User: The target is a polymerase nucleotidyl transferase domain-containing protein from Thermoproteaceae, possibly just one domain: MDKWIEIAKAREGEIRARVKQYITERCPSADVVLFGSRARGDYHALSDWDLAIITPAGKYAVVHEEFGQAVYLPLSALNDILTSSMLILDIAHDGVLLCGKGDYWHILLKKVKEYVSEKGLIRTREGWYPAAAEQAL

The starting binder is an antibody Fv: VH: EVQLLESGGGLVQPGGSLRLSCAASGFTLGLATMGWVRQAPGKGLEWVSSIRMYLDLIYYADSVKGRFTISRDNSKNTLYLQMNSLRAEDTAVYYCAKYALERRSYFPKYWGQGTLVTVSS VL: DIQMTQSPSSLSASVGDRVTITCRASQYLVFMLNWYQQKPGKAPKLLIYSASRLQSGVPSRFSGSGSGTDFTLTISSLQPEDFATYYCQQDFTPYLTFGQGTKVEIK

A model of the two together, with the target as the first chain:
């Protein structure tokens, strides 16, 4: 019983160390943003660490890591990502900047705000949808 | 009830060192996001340093980076600010703060009374 | 760094007046801006967080509005105890910055 608790604590500590290293290695060249359950505050000790890595250029990718996921969001691809993925909208809505100067994060947030406003989107439990003003009764 | 009590301020010569302490009660300091904010006489507020809950990510203002070190001793429930290579422009009241996390924002919410650091020949 | 510019730097007003203080950020903050009140010789006191959320125990005559780069603190009916310096502060980045302050004097 106590041995299983110690194993779980050691595993949690290993994951935290890996996440911290992953973040700090990327801070010099990116804005690193926490999203998902940990950013919303509805998480437990073993919940995923969901990270957005925002850069001026590169390729959009969703990478599975042992600690959770890393989503690479190049600003150069932002218009394409906005038209094909709801994930970036959730990142912008929930995200907390962990490191970087915030220049890339600021641009992403502004672009998402403009897109959401332009398309008239609202957030629901099921995702992002046009406002109900277009609904037929 | 959250309480923060700073100590260790005083008069020091330029190039000297000083260590500030912030004794915390009413919460577990090691599980909190904490920081230091200073105010030079007759001037505005200036953020100095923070240490975040969870990963213990540490942040410094450019004006103090390389000279100041934030740390904590969880067994004493105490936050520290080690200040080296002190300059006249470091003269200020130094406040310890406990941050709140609300709507994805980390911001100073609970403040100590402050401790005065005077850097003068 | 994110620069925070408050306007005005100081003002004088009568009890009962409506007072408006503005804060402009050098970049987009969403809603990540807070307001503090500081009286001489005292630590700052949180008034408003997340642009518009009133901190518990703060009188309802205080309100905050704005988003993005332009934010406003309003005191709807100035009281004698509101003589203080007011600061805006951004937490959009982990590198916090404060406005230069606005001193409110009772005429």
């Amino acid at each position: 019983m106590d041995k299983w608790i110690e194993i779980a604590k050691a595993r949690e500590g290993e994951i935290r160390a890996r996440v911290k290293q992953y973040i700090t290695e990327r801070c010099p060249s990116a804005d690193v943003v926490l999203f998902g359950s940990r950013a919303r505050g509805d998480y437990h000790a073993l919940s995923d660490w969901d990270l957005a890595i925002i850069t001026p250029a590169g390729k959009y990718a969703v990478v599975h890591e042992e600690f959770g996921q890393a989503v690479y969001l190049p600003l150069s691809a932002l218009n394409d990502i906005l038209t094909s993925s709801m994930l970036i909208l959730d990142i912008a809505h929930d995200g907390v900047l962990l490191c970087g100067k915030g220049d890339y994060w600021h641009i992403l947030l502004k672009k998402v705000k403009e897109y959401v406003s332009e398309k008239g989107l609202i957030r629901t439990r099921e995702g992002w949808y046009p406002a109900a003003a277009e609904q037929a009764l | 009830e959250v309480q923060l009590l700073e100590s260790g301020g005083g008069l020091v010569q330029p190039g000297g060192s000083l260590r500030l302490s912030c004794a915390a009660s009413g919460f577990t300091l090691g599980l909190a996001t904490m920081g230091w904010v200073r105010q030079a006489p007759g001037k505005g507020l200036e953020w100095v340093s923070s240490i975040r809950m969870y990963l213990d990510l540490i942040y410094y203002a450019d004006s103090v980076k390389g000279r100041f070190t934030i740390s904590r001793d969880n067994s004493k429930n105490t936050l520290y600010l080690q200040m080296n290579s002190l300059r006249a422009e470091d003269t200020a009241v130094y406040y310890c703060a406990k941050y709140a996390l609300e709507r994805r924002s980390y911001f100073p919410k609970y403040w100590g009374q402050g401790t005065l650091v005077t850097v003068s020949s | 760094d994110i620069q925070m510019t408050q306007s005005p730097s100081s003002l004088s007003a009568s009890v009962g007046d409506r007072v408006t203080i503005t804060c402009r950020a050098s970049q987009y903050l969403v809603f990540m801006l807070n307001w503090y009140q500081q009286k001489p010789g005292k630590a700052p006191k949180l008034l408003i967080y997340s642009a518009s959320r009133l901190q518990s125990g703060v009188p309802s005559r205080f309100s905050g509005s704005g988003s993005g780069t332009d934010f406003t603190l309003t005191i709807s009916s100035l009281q004698p105890e509101d003589f203080a310096t007011y600061y805006c502060q951004q937490d959009f980045t982990p590198y916090l910055t404060f406005g230069q302050g606005t001193k409110v004097e009772i005429k």

Where do they meet?

Reply: Heavy CDR-H2 lies against the target's Arg16, Val19, Lys20, Trp49, Leu97 and Leu98, while CDR-H3 reaches the stretch from Ala92 to Val96. The light chain covers the target's Leu97 and the helix bearing Trp105, His106, Leu109 and Lys110. Numbering is sequential along each chain. All structures and outcomes here are computed, with nothing measured in a lab.

User: How do heavy arginine 104 to leucine and light threonine 93 to isoleucine alter the interaction?

Reply: The predicted interaction is greatly diminished, with no reliable pose. Heavy Arg104 hydrogen-bonds to the backbone of target Ala92 and His93, which leucine's side chain cannot do. That may explain it, though light Thr93, resting on target Leu97, changes too.

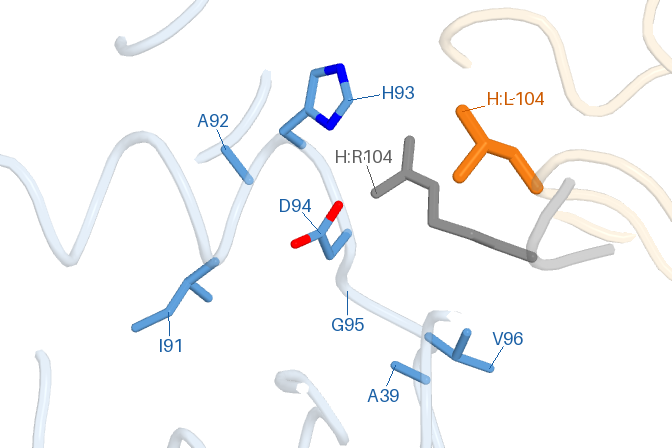
Heavy arginine 104 to leucine, overlaid on the earlier pose near target Ala92 and His93, with the old side chain gray, the new orange and target residues blue. Only one of the repeated predictions is pictured each time, with dashes for its possible hydrogen bonds; the discussion ignores those that don't recur across predictions.

User: Should heavy arginine 52 to valine with heavy leucine 55 to isoleucine keep, gain or lose binding?

Reply: It is predicted to lose binding. Heavy Val52 lacks arginine's hydrogen bond to the target's Leu97 backbone and only grazes Leu98. Heavy Ile55 keeps target Arg16 and Trp49 but loses Val19 and the backbone bond to Lys20. New packing by heavy Met53 and Leu57 apparently cannot compensate.

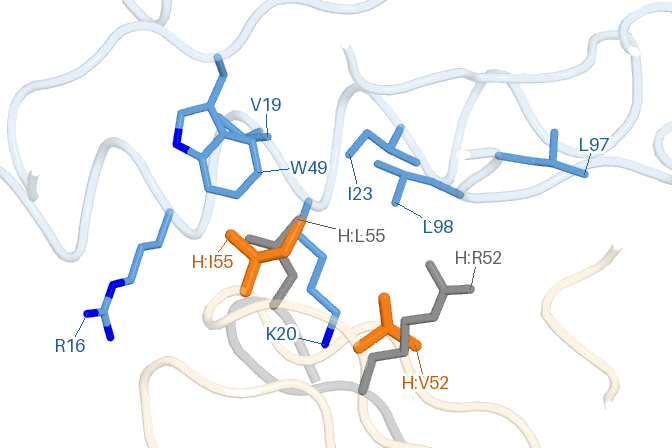
Heavy arginine 52 to valine and leucine 55 to isoleucine, with target Arg16, Trp49 and Leu97.

User: Could heavy tyrosine 54 to isoleucine with light proline 94 to phenylalanine weaken the interaction?

Reply: Yes, the prediction is far weaker, and placement becomes uncertain. In the starting design, heavy Tyr54 only brushes target Trp49, while light Pro94 sits against target Leu97. Replacing a rigid proline with a bulky aromatic may distort CDR-L3.

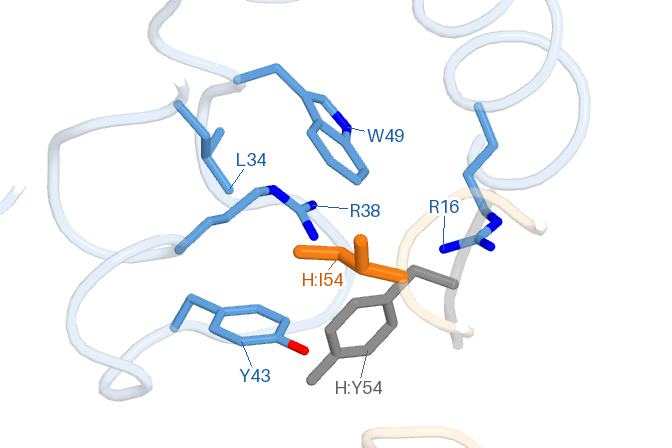
Heavy tyrosine 54 to isoleucine, near target Leu34 and Trp49.

User: Any binding penalty from heavy tyrosine 59 to phenylalanine with light threonine 93 to alanine?

Reply: Essentially none is predicted, and no bonus either. Without the hydroxyl, heavy Phe59 trades a hydrogen bond to the target's Leu98 backbone for packing on Cys99. Light Ala93 merely skims target Leu97, where threonine packs. The starting design remains the incumbent.

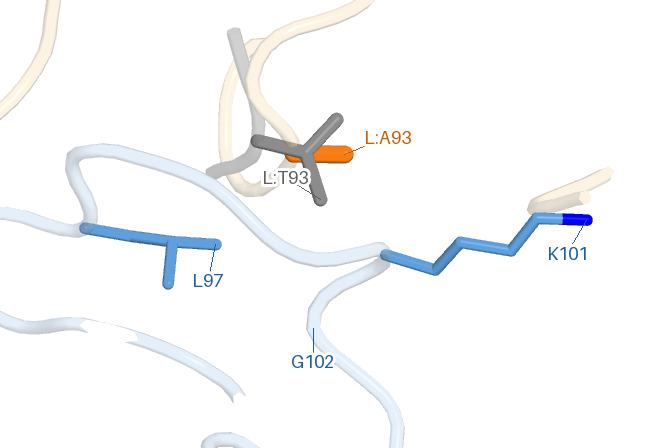
Light threonine 93 to alanine, beside target Leu97 and Lys101.

User: Where does heavy arginine 104 to glutamine with light phenylalanine 92 to isoleucine stand?

Reply: Ahead in predicted binding, so both substitutions enter the incumbent. Heavy Gln104 keeps the hydrogen bonds to the target backbone at Ala92 and His93 and adds Gly95, while leaving Val96. Its shorter amide may fit that backbone better. Light Ile92 retains target His106 and Leu109 but loses Trp105. Either substitution could drive the gain.

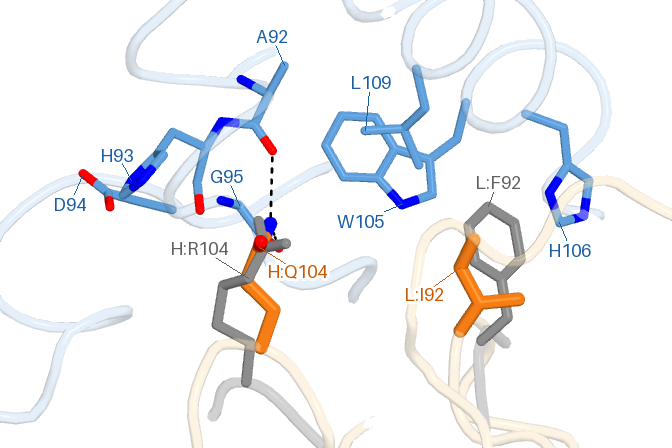
Heavy arginine 104 to glutamine and light phenylalanine 92 to isoleucine, with target His93, Gly95 and His106.

User: What do light tyrosine 28 to valine and light isoleucine 92 to tyrosine do to the interaction?

Reply: They diminish it sharply in the prediction. Light Tyr28 packs against target Leu109 and Lys110 and makes a backbone hydrogen bond with His106; the smaller valine holds no stable contact. Light Tyr92 keeps target His106 but loses Leu109, so both substitutions appear to loosen the grip on this helix.

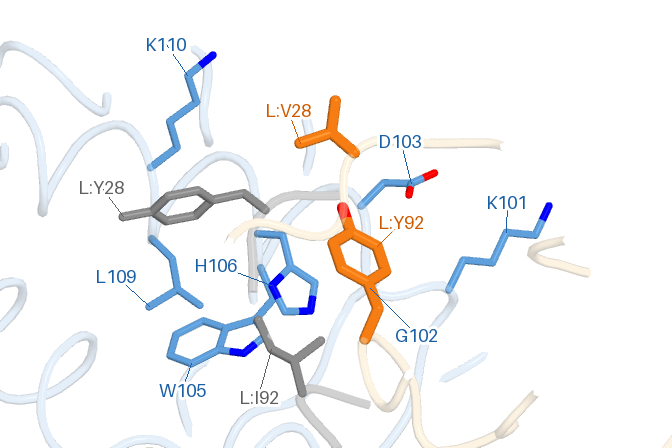
Light tyrosine 28 to valine and isoleucine 92 to tyrosine, along target His106, Leu109 and Lys110.

User: Is binding kept, gained or lost with heavy tyrosine 59 to phenylalanine and heavy leucine 101 to isoleucine?

Reply: It is expected to be roughly kept, and the incumbent stays. Heavy Phe59 again swaps target Leu98 for Cys99, suggesting the hydroxyl is dispensable. Heavy Leu101 has only a glancing contact with target Ala39 to lose, and isoleucine makes no lasting one.

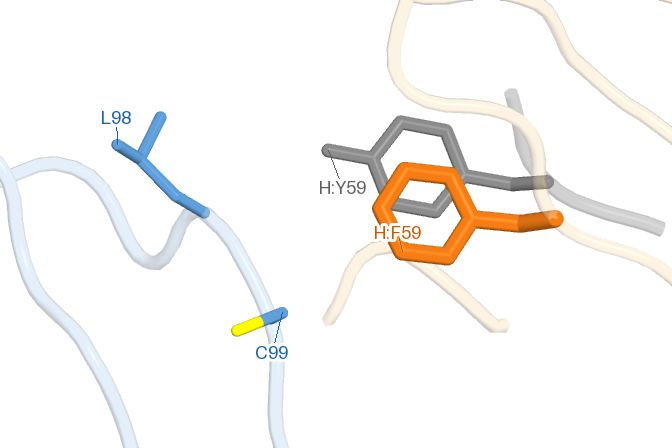
Heavy tyrosine 59 to phenylalanine, beside target Leu98 and Cys99.

User: Could heavy aspartate 56 to threonine with light valine 30 to isoleucine weaken binding?

Reply: Yes, severely in the prediction, leaving no trustworthy pose. Heavy Asp56 hardly reaches target Lys20, and light Val30 rests on target Leu109. One substitution removes a charge and the other adds a carbon, but these contacts do not explain so large a drop.

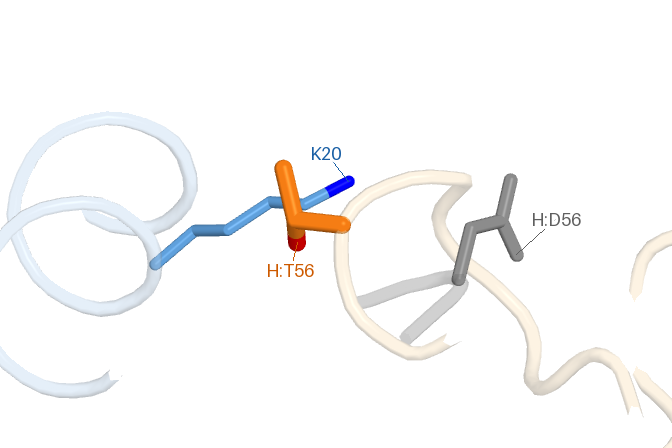
Heavy aspartate 56 to threonine, overlaid on the earlier pose near target Lys20.

User: Any penalty from heavy glutamine 104 to leucine with light proline 94 to methionine?

Reply: Yes, a large predicted penalty, without a dependable pose. Leucine cannot reproduce heavy Gln104's hydrogen bonds to the target backbone, and flexible methionine replaces the proline ring against target Leu97. Each echoes an earlier loss, though neither is isolated.

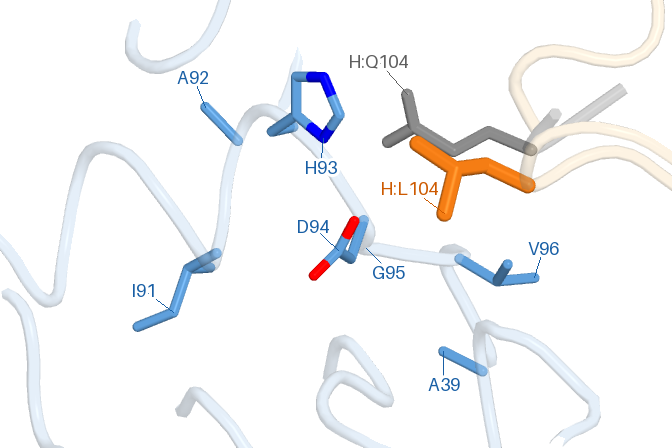
Heavy glutamine 104 to leucine, overlaid on the earlier pose near target Ala92, His93 and Gly95.

User: How does light tyrosine 28 to histidine with light threonine 93 to proline compare with the incumbent?

Reply: It falls far behind in predicted binding, and its position is unresolved. Histidine offers less surface than tyrosine for target Leu109 and Lys110. Proline may also reshape CDR-L3 where light Thr93 meets target Leu97.

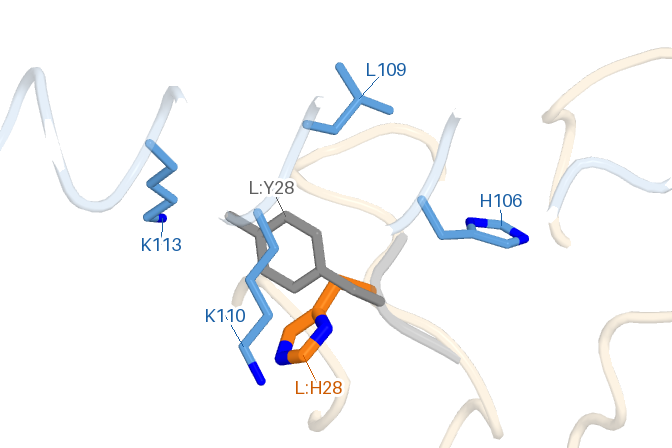
Light tyrosine 28 to histidine, overlaid on the earlier pose near target Leu109 and Lys110.

User: How do light tyrosine 28 to glutamine and light tyrosine 95 to glutamine alter the interaction?

Reply: The modelled interaction is much diminished, with no settled pose. Glutamine lacks the flat ring that light Tyr28 lays on the target helix. Light Tyr95 scarcely meets target Gly100, but might support its own loop.

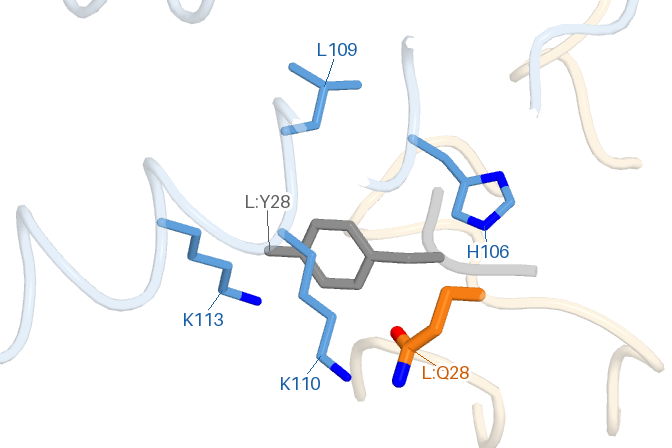
Light tyrosine 28 to glutamine, near target His106, Leu109 and Lys110.

User: Should heavy leucine 57 to isoleucine with light tyrosine 28 to tryptophan keep, gain or lose binding?

Reply: It is expected to lose a great deal, and no convincing pose emerges. Heavy Leu57 fits against target Lys20 and Leu98, where isoleucine's earlier branch may sit poorly. Tryptophan keeps light position 28 aromatic, but perhaps tyrosine's particular shape matters on the helix.

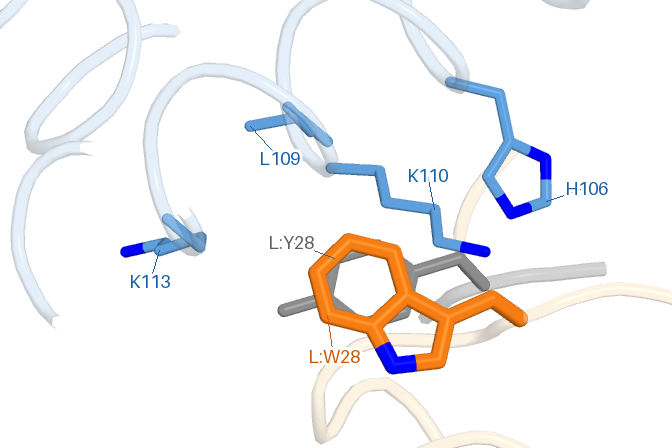
Light tyrosine 28 to tryptophan, near target His106, Leu109 and Lys110.

User: Could light valine 30 to aspartate with light isoleucine 92 to leucine weaken the interaction?

Reply: Unlikely; the pair is predicted to strengthen it and joins the incumbent. Light Asp30 exchanges packing on target Leu109 for a salt bridge with positively charged Lys113. Light Leu92 also leaves target Leu109, keeping His106 and recovering Trp105. Both the charge pairing and the repacking plausibly help.

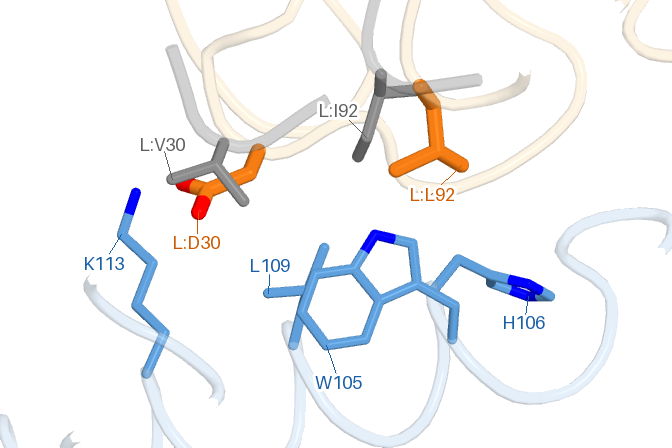
Light valine 30 to aspartate and isoleucine 92 to leucine, with target Trp105, His106 and Lys113.

User: Any penalty from heavy tyrosine 54 to isoleucine with light aspartate 91 to alanine?

Reply: None; the prediction is a bonus, and both are carried forward. In the incumbent, heavy Tyr54 packs on target Leu34, Trp49 and Leu98 and hydrogen-bonds to the Arg38 backbone; isoleucine keeps only Leu34. Light position 91 has no stable target contact either way, so contacts do not explain the gain. Heavy Ile54's tolerance here suggests light Phe94 caused their earlier joint loss, although the background differs.

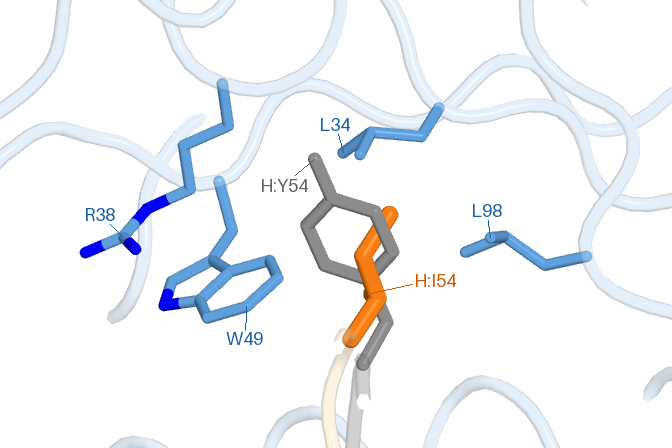
Heavy tyrosine 54 to isoleucine, with target Leu34, Arg38, Trp49 and Leu98.

User: Which design is best overall?

Reply: This last one, with a confidently modelled interface and far better predicted binding than the start: VH: EVQLLESGGGLVQPGGSLRLSCAASGFTLGLATMGWVRQAPGKGLEWVSSIRMILDLIYYADSVKGRFTISRDNSKNTLYLQMNSLRAEDTAVYYCAKYALERQSYFPKYWGQGTLVTVSS VL: DIQMTQSPSSLSASVGDRVTITCRASQYLDFMLNWYQQKPGKAPKLLIYSASRLQSGVPSRFSGSGSGTDFTLTISSLQPEDFATYYCQQALTPYLTFGQGTKVEIK

It carries heavy Ile54 and Gln104 with light Asp30, Ala91 and Leu92.

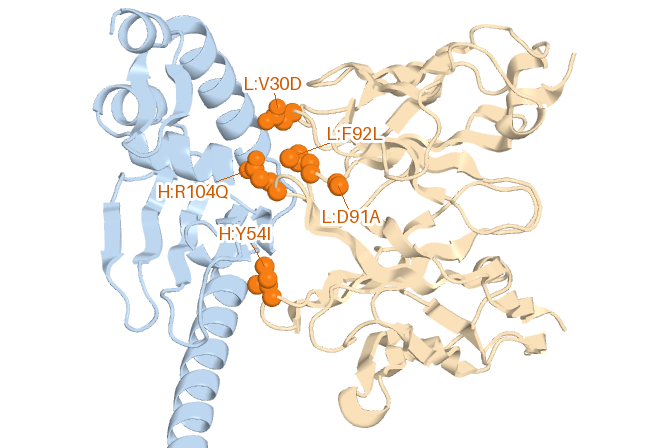
The final complex, target pale blue and binder pale orange, with side chains that differ from the start as orange spheres.

User: What does this target want from a binder?

Reply: The predictions favor a hydrogen-bonding side chain at heavy 104, with glutamine in the best design, facing the target backbone at Ala92, His93 and Gly95. Along the target's Trp105 to Lys113 helix, they favor light Tyr28 for packing, Leu92 against Trp105 and an acidic Asp30 opposite Lys113. Around target Lys20, Leu97 and Leu98, they favor keeping heavy Arg52 for its hydrogen bond, heavy Leu55 and Leu57 for hydrophobic packing, and compact light Pro94. Heavy 59 accepts tyrosine or phenylalanine.

They disfavor leucine at heavy 104, replacing light Tyr28 or Pro94, and isoleucine or proline at light 93. Since every substitution comes paired, these preferences are inferences, best supported where the same pattern recurs.